Target, phosphoenolpyruvate--glycerone phosphotransferase from Clostridium (possibly a single domain): MISLVLLSHSKKLVQGLKELIMQMTPEIDLYMVGGTADGGIGSDYDETLKVLKEAYREEGVIVLFDLGSTYMTVDMVMDEIEEERKNKIKIIDAALVEGGVTAAVAISSGSDLETIEETLKPLKLGKI

Starting design, a 69-residue minibinder: HETRKEIGDRVIRKLLRLFGEHRARVEKIKRENAGASAEELARLIGADAEETFEELLPIMDEFKRDVAQ

Predicted complex (target, then binder):
């Protein structure tokens, strides 16, 4: 099963979104990173790296984020990921809430990584 | 009789339509209210977002319900 990773500057935001999504699709592998290690607002490089390694699947990983600065963090984290795994991790510039709900349905329905990327294209926000 | 894949495809179409219509309405609000204060625009856009969220919840419930059958 493809895993879903939600990244945000706010822990409360991603916790709420995870709860909403898991109510609909309790069987998917959903991961989140929000805020800093001390519970503040911001990005956490070490936690993001840890979560991406835990979320990795041969079927793929869909990564959604709230802001362009969150993207910059995960882009740096990707440099520490093994080269052969990088093409299975898709960081998608889609609206976080809309993309998260839509990706969850697609994952739960057995869509492959390329199909999910295509499905999310109409939700692009241009954050990057 | 629907497969999980068919249920998912139907629900995804509803989600994309809902979100696309919301986005189009926000762009229309911005265009038609170009002279409005930021506060007035935020109220108009916020009202549309509340309506969109109210429509989202039944679609999510539809998916949960239909895949359980």
């Amino acid at each position: 099963m493809i895993s879903l990773v939600l990244l945000s500057h706010s822990k409360k935001l991603v916790q709420g979104l995870k709860e909403l999504i898991m109510q609909m699709t309790p069987e998917i592998d959903l991961y989140m990173v929000g805020g800093t290690a001390d519970g503040g607002i911001g990005s956490d490089y070490d936690e993001t790296l840890k979560v991406l390694k835990e979320a990795y699947r041969e079927e793929g990983v869909i990564v959604l984020f709230d802001l362009g600065s969150t993207y910059m963090t995960v882009d740096m984290v990707m440099d520490e990921i093994e080269e052969e795994r990088k093409n299975k991790i898709k960081i998608i510039d889609a609206a976080l809430v809309e993309g998260g709900v839509t990706a969850a349905v697609a994952i739960s329905s057995g869509s492959d990584l390329e199909t999910i990327e295509e499905t999310l294209k109409p939700l692009k926000l241009g954050k990057i | 009789h629907e497969t999980r894949k068919e249920i998912g495809d139907r629900v995804i179409r509803k989600l994309l339509r809902l979100f696309g219509e919301h986005r189009a309405r926000v762009e229309k609000i911005k265009r038609e209210n170009a002279g409005a204060s930021a506060e007035e625009l935020a109220r108009l856009i916020g009202a549309d977002a509340e309506e969109t969220f109210e429509e989202l919840l039944p679609i999510m419930d539809e998916f949960k319900r239909d895949v359980a059958q």

The site is a largely hydrophobic patch formed by the target's helical stretches Leu20 to Met24 and Glu98 to Ser109, bordered by Thr119 and by loops carrying Thr25, Glu27 and Pro122 to Leu125. The binder's first helix lays Val11, Ile12, Leu15, Leu16 and Phe19 across it, with Arg4 and Arg23 making polar contacts at either end. Its second helix contributes Met60, Phe63 and Lys64. All structures and binding effects here are computed, not measured.

## Variant 1: both helices

p.Ile12Lys/p.Phe19Val/p.Leu56Asn is predicted to weaken binding greatly, and no reliable pose emerges. In the starting design, Ile12 sits against the target's Thr102, Val105, Ala106 and Thr119, Phe19 meets its Glu98 and Leu123, and Leu56 grazes its Val101. Burying a charge and shrinking an aromatic side chain are both plausible costs, but their effects cannot be separated.

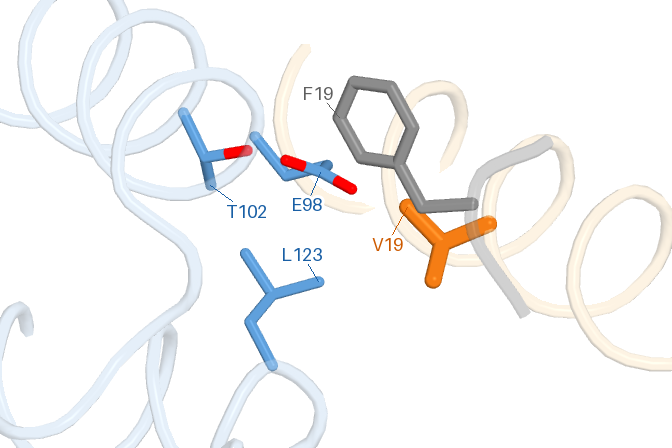
p.Phe19Val laid onto the earlier pose near target Glu98, Thr102 and Leu123, with the old side chain gray, the new one orange and target residues blue. In every panel, a dashed line is a polar contact in that particular model; a bond that most other predictions lack is treated as absent in the text.

## Variant 2: positions 9, 15 and 67

p.Asp9Glu/p.Leu15Phe/p.Val67Thr is predicted to bind more tightly. Leu15 reaches only the target's Val101, whereas Phe15 also covers Thr102 and Val105, and binder Phe19 now meets Val101 too. Positions 9 and 67 make no lasting contact in either form. The larger ring filling out the hydrophobic patch is the likeliest explanation, though it is not tested alone. All three mutations enter the running best.

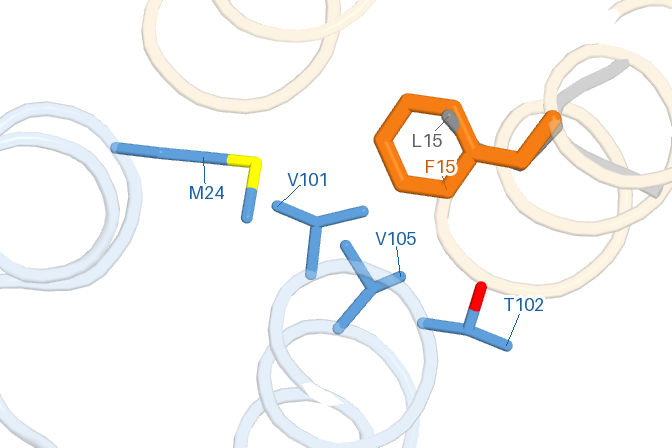
p.Leu15Phe beside target Met24, Val101, Thr102 and Val105.

## Variant 3: four substitutions

With p.Phe15Leu/p.Arg23Leu/p.Lys30Arg/p.Glu40Thr, predicted binding is much weaker. Leu15 keeps the target's Val101 and Thr102 but loses Val105, and binder Phe19 lets go of Val101. Leucine at 23 cannot replace arginine's hydrogen bond to the backbone of target Pro122. Positions 30 and 40 stay off the interface, so the lost packing and hydrogen bond are the visible suspects.

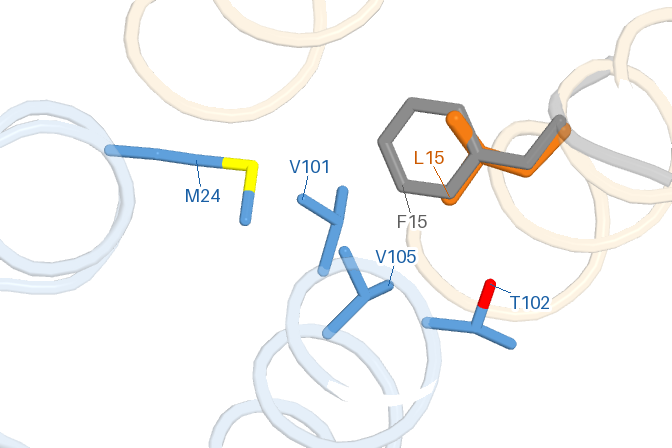
p.Phe15Leu among target Met24, Val101, Thr102 and Val105.

## Variant 4: charge at position 64

p.Lys64Glu is predicted to weaken binding sharply. Lys64 donates a hydrogen bond to the backbone of target Gln23 and lies against Gln23 and Met24, while glutamate only brushes them. A shorter, negative side chain cannot donate to a backbone carbonyl, which probably contributes to the loss.

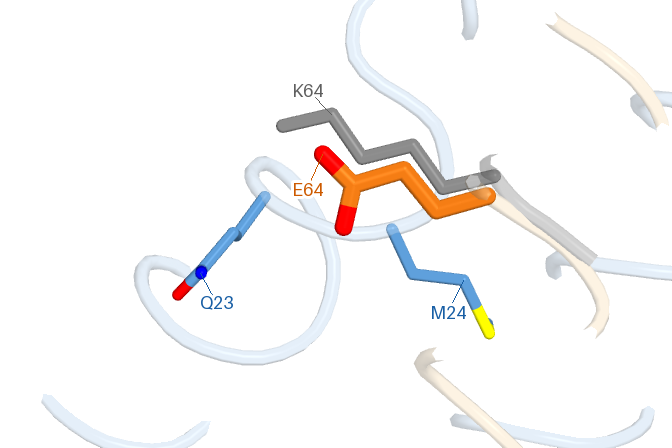
p.Lys64Glu next to target Gln23 and Met24.

## Variant 5: positions 11, 16, 56 and 57

p.Val11Leu/p.Leu16Asp/p.Leu56Lys/p.Leu57Arg is predicted to bind far more weakly, with no dependable pose. In the running best, Val11 contacts the target's Val105 and Leu16 its Leu123, while Leu56 and Leu57 skim its Val101 and Leu20 respectively. Turning three leucines into charged residues likely disrupts the hydrophobic face, and perhaps the packing between the binder's own helices.

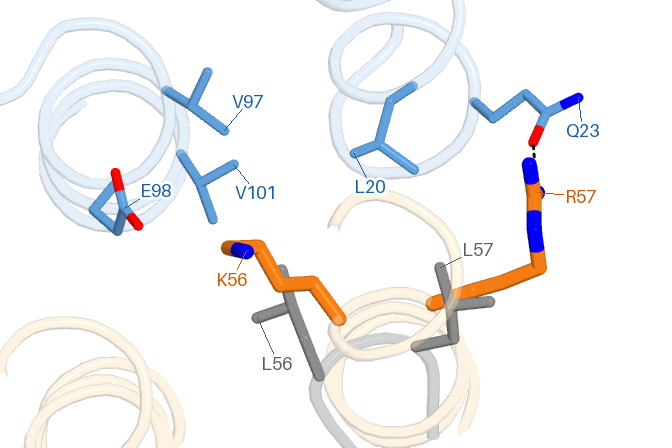
p.Leu56Lys/p.Leu57Arg with target Leu20, Gln23, Val97, Glu98 and Val101.

## Variant 6: the ring at position 63

p.Phe63His is predicted to strengthen binding and joins the running best. The smaller, more polar ring keeps the target's Met24 and Val105 but gives up Thr25 and Ser108. Binder Phe15 gains target Met24, and Arg4 trades its hydrogen bond to the Ser108 backbone for packing against that residue. Binder Lys64 loses its hydrogen bond to target Gln23 and its contact with Met24. This mixed exchange does not clearly explain the gain, and it shows that the Lys64 hydrogen bond is not indispensable.

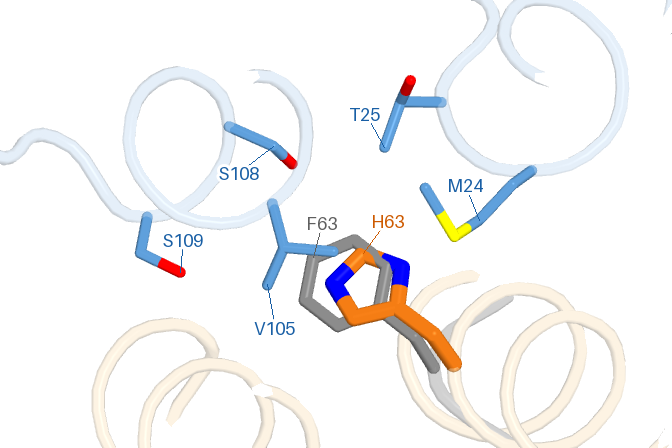
p.Phe63His near target Met24, Thr25, Val105, Ser108 and Ser109.

## Variant 7: positions 4, 12, 19 and 56

For p.Arg4Gln/p.Ile12Val/p.Phe19Trp/p.Leu56Gln, predicted binding falls steeply and the pose becomes uncertain. Glutamine cannot reproduce Arg4's salt bridge with target Glu27. Valine offers less surface to the target's Thr102, Val105, Ala106 and Thr119, and tryptophan may crowd the space by its Glu98, Val101 and Leu123. Position 56, near target Val101, also turns polar. Any of these could contribute.

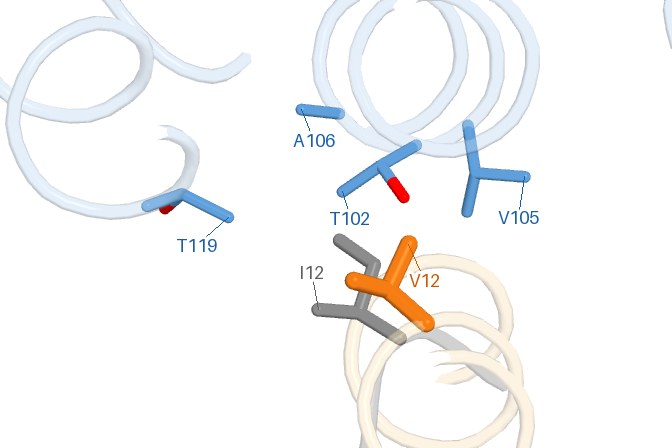
p.Ile12Val laid onto the earlier pose, with target Thr102, Val105, Ala106 and Thr119.

## Variant 8: three aromatic substitutions

p.Val11Phe/p.Arg23Trp/p.His63Tyr is predicted to weaken binding substantially. Phe11 reaches the target's Met24 and Val101 as well as Val105, and Tyr63 adds its Thr25. Trp23 hydrogen bonds to target Glu98, replacing arginine's bond to Pro122. Meanwhile, binder Phe15 loses target Met24 and Thr102 and picks up Glu98, and Arg4 stops packing against Ser108. The added bulk may be displacing side chains that already fit well.

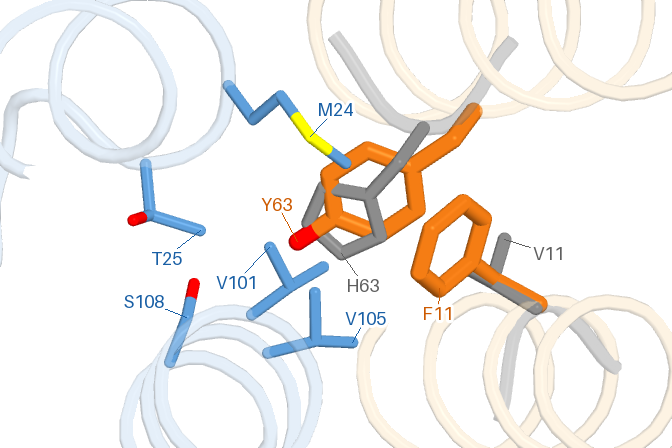
p.His63Tyr/p.Val11Phe against target Met24, Thr25, Val101, Val105 and Ser108.

## Variant 9: position 30

p.Lys30Val is predicted to bind much more weakly. Neither residue makes steady contact with the target, yet the pose shifts. Binder Val11 leaves target Val105, and Arg4 exchanges its side-chain hydrogen bond and packing with Ser108 for a backbone hydrogen bond. Binder Leu16 and Phe19 gain target Pro122 and Ala95 respectively. The contacts do not reveal why so remote a mutation moves the binder.

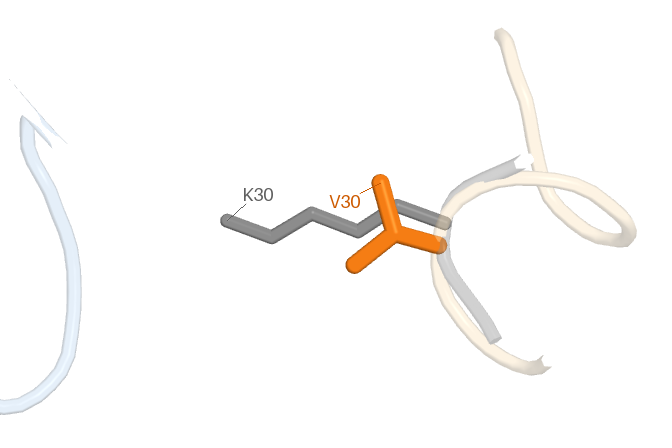
p.Lys30Val with the old binder laid onto the new pose and no target residue close enough to draw.

## Variant 10: position 20

p.Gly20Thr brings a large drop in predicted binding. Binder position 20 has no stable target contact before or after, so the interface offers no explanation. A branched side chain might fit poorly within the first helix, but that is conjecture.

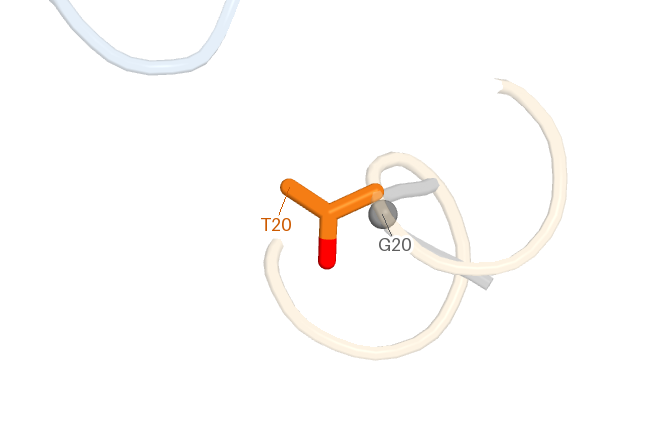
p.Gly20Thr, with no target residue near enough to show.

## Variant 11: positions 11, 12 and 60

p.Val11Leu/p.Ile12Met/p.Met60Asp is predicted to weaken binding severely, and the binder docks differently. Position 11 moves from the target's Val105 to its Leu20 and Gln23. Position 12 abandons the target's Thr102, Val105, Ala106 and Thr119 for Met24 and Val101. Met60 covers target Leu20, Met24 and Val101, but Asp60 holds none of them, plausibly because a carboxylate is costly to bury there.

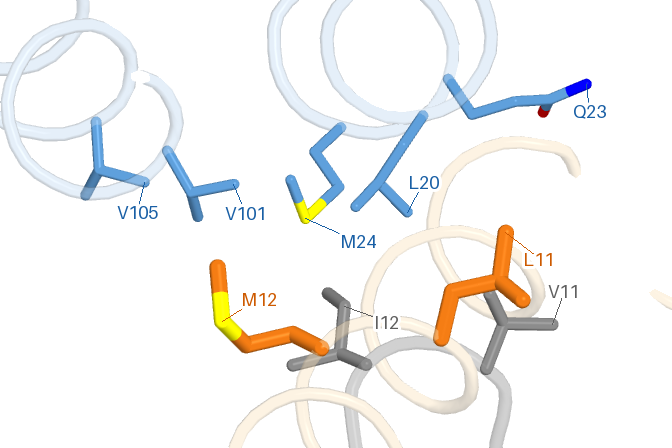
p.Ile12Met/p.Val11Leu with the old binder laid onto the new pose, near target Leu20, Gln23, Met24, Val101 and Val105.

## Variant 12: positions 21, 24, 30 and 63

p.Glu21Arg/p.Ala24Arg/p.Lys30Val/p.His63Phe is predicted to bind more tightly and becomes the running best. Phe63 regains the target's Thr25 and Ser108. Binder Arg4 and Lys64 recover their backbone hydrogen bonds to target Ser108 and Gln23, and Lys64 again meets Met24. In exchange, Arg4 no longer packs against Ser108, and binder Phe15 and Phe53 lose target Met24 and Leu20 respectively.

Binder positions 21, 24 and 30 make no steady contact, though the added positive charge might suit a target rich in acidic residues. Valine at 30 is unfavorable alone, and histidine outperforms phenylalanine in variant 6, so the gain belongs to the combination.

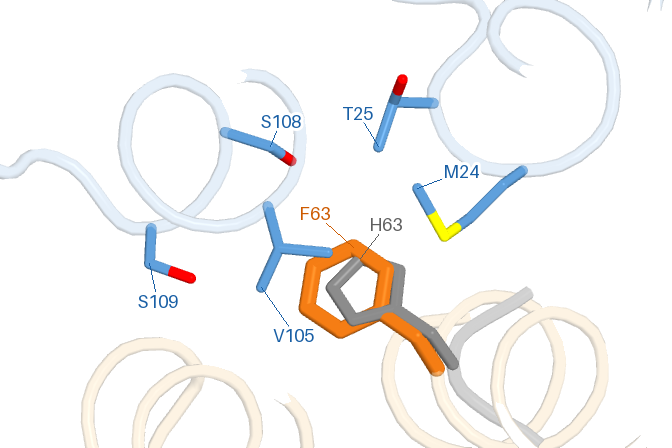
p.His63Phe beside target Met24, Thr25, Val105, Ser108 and Ser109.

## Variant 13: positions 15, 16, 56 and 60

p.Phe15Tyr/p.Leu16Met/p.Leu56Val/p.Met60Asp is predicted to bind far more weakly. Tyr15 keeps phenylalanine's partners, and Met16 adds the target's Thr102 and Thr119 to Leu123. On the second helix, Val56 loses a marginal contact with target Val101, Asp60 retains only Met24, and Lys64 loses its hydrogen bond to Gln23. As in variant 11, aspartate at 60 is a likely culprit, though neither variant isolates it.

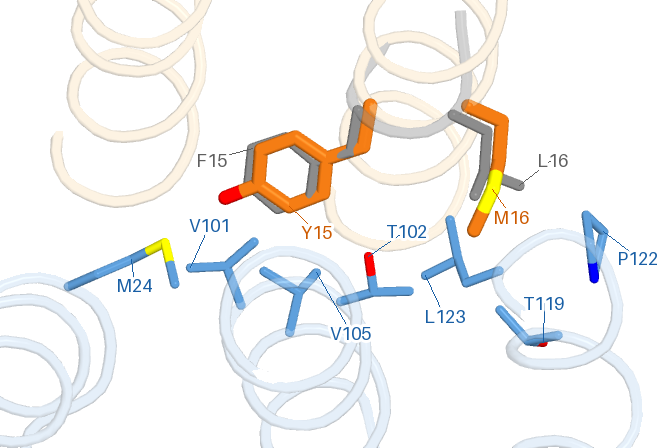
p.Phe15Tyr/p.Leu16Met with target Met24, Val101, Thr102, Val105, Thr119, Pro122 and Leu123.

## Variant 14: positions 8, 15, 16 and 63

p.Gly8Glu/p.Phe15Tyr/p.Leu16Phe/p.Phe63Leu is predicted to weaken binding greatly, leaving no trustworthy pose. Gly8 lies just against the target's Val105 and Ser109, so glutamate may not have room. Positions 15 and 16 also grow, near target Val101 and Leu123, while position 63 loses the ring that spans target Met24 to Ser108. The blame cannot be assigned to any one mutation.

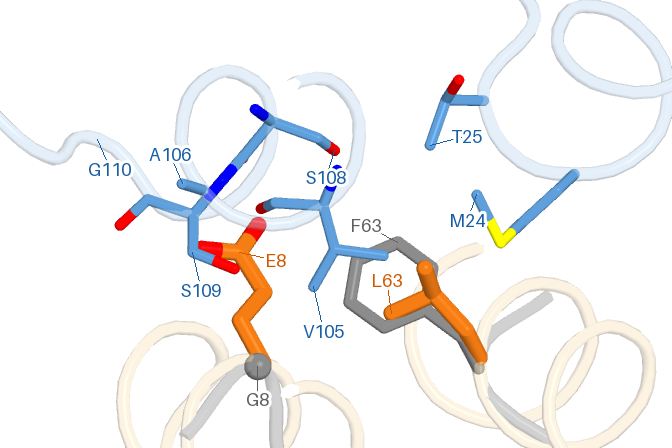
p.Phe63Leu/p.Gly8Glu laid onto the earlier pose, near target Met24, Thr25, Val105, Ala106 and Ser108 to Gly110.

## Variant 15: position 23

p.Arg23Leu is predicted to weaken binding. In this running best, Arg23 only grazes the target's Leu123, Lys124 and Leu125, and leucine makes no lasting contact. No hydrogen bond is lost this time, so arginine's reach or charge may be what helps at this edge.

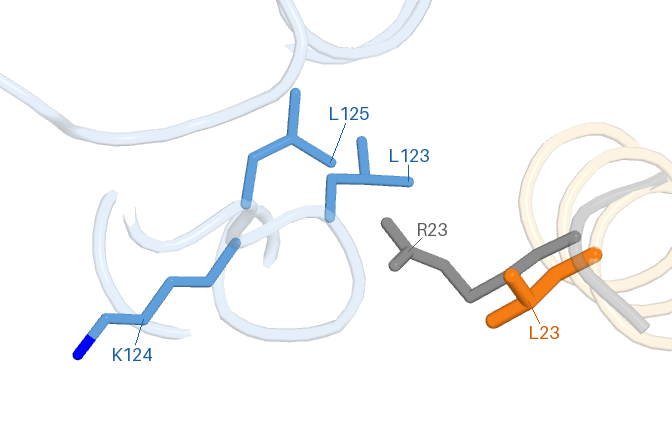
p.Arg23Leu by target Leu123, Lys124 and Leu125.

## Variant 16: positions 15, 38 and 66

p.Phe15Leu/p.Ala38Pro/p.Asp66Ala is predicted to bind more weakly. Leu15 keeps only the target's Val101, dropping Thr102 and Val105, and binder Phe19 again loses Val101. Positions 38 and 66 are off the interface. The pattern mirrors variant 2 and supports phenylalanine at 15, although the accompanying mutations may matter too.

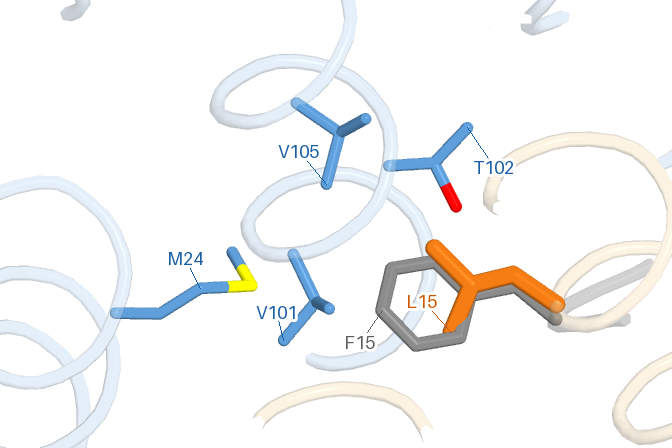
p.Phe15Leu near target Met24, Val101, Thr102 and Val105.

## Variant 17: position 38

p.Ala38Pro alone is predicted to weaken binding sharply. Neither residue contacts the target steadily, so any effect is presumably indirect, perhaps through the start of the second helix. The drop exceeds that of variant 16, which contains the same proline, so that variant's loss cannot simply be attributed to Leu15.

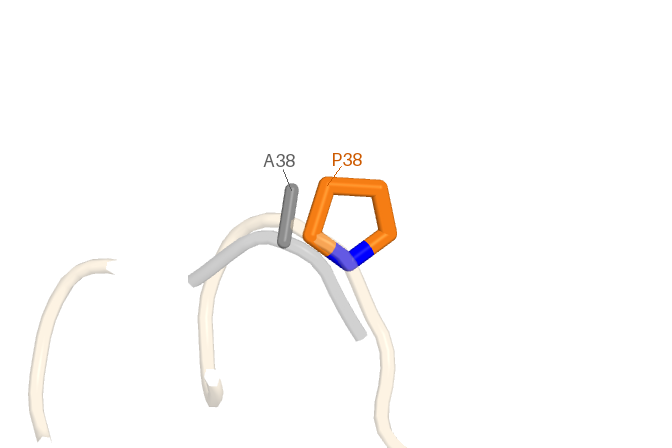
p.Ala38Pro with the old binder laid onto the new pose and no target residue within drawing range.

## The overall best

Variant 12 is the best design, with a confidently modelled interface and much stronger predicted binding than the start. It carries p.Asp9Glu/p.Leu15Phe/p.Glu21Arg/p.Ala24Arg/p.Lys30Val/p.Val67Thr.

Final sequence: HETRKEIGERVIRKFLRLFGRHRRRVEKIVRENAGASAEELARLIGADAEETFEELLPIMDEFKRDTAQ

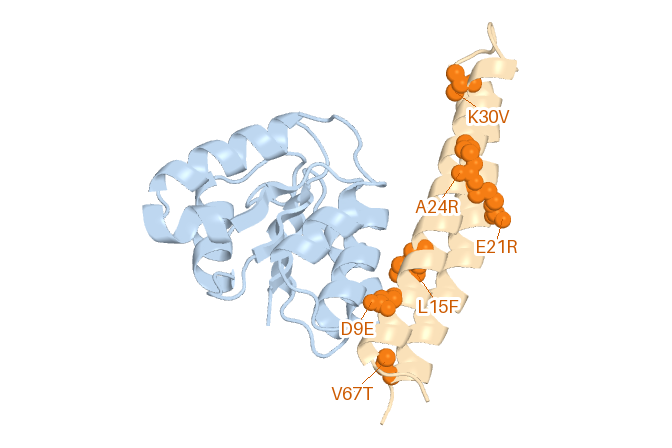
The final complex, with the target pale blue, the binder pale orange and side chains that differ from the start as orange spheres.

## What this target wants

The predictions favor a continuous hydrophobic face over the target's Met24, Val101, Thr102, Val105 and Leu123. On the binder, that means compact aliphatic residues at Val11, Ile12 and Leu16, phenylalanine at 15 and 19, methionine at 60, and a ring at 63, either phenylalanine or histidine depending on context. Long, positive side chains suit the rim: Arg4 by target Glu27 and Ser108, Lys64 by target Gln23, and Arg23 by the loop around target Leu123.

They disfavor glutamate at binder position 64 and leucine at 23. On evidence from combined mutations only, they also disfavor charges at 12, 16, 56, 57 and 60, and extra bulk at 8 and 11. Positions outside the interface need care as well: threonine at 20, proline at 38 and valine at 30 each weaken predicted binding alone, even though the last is part of the best design.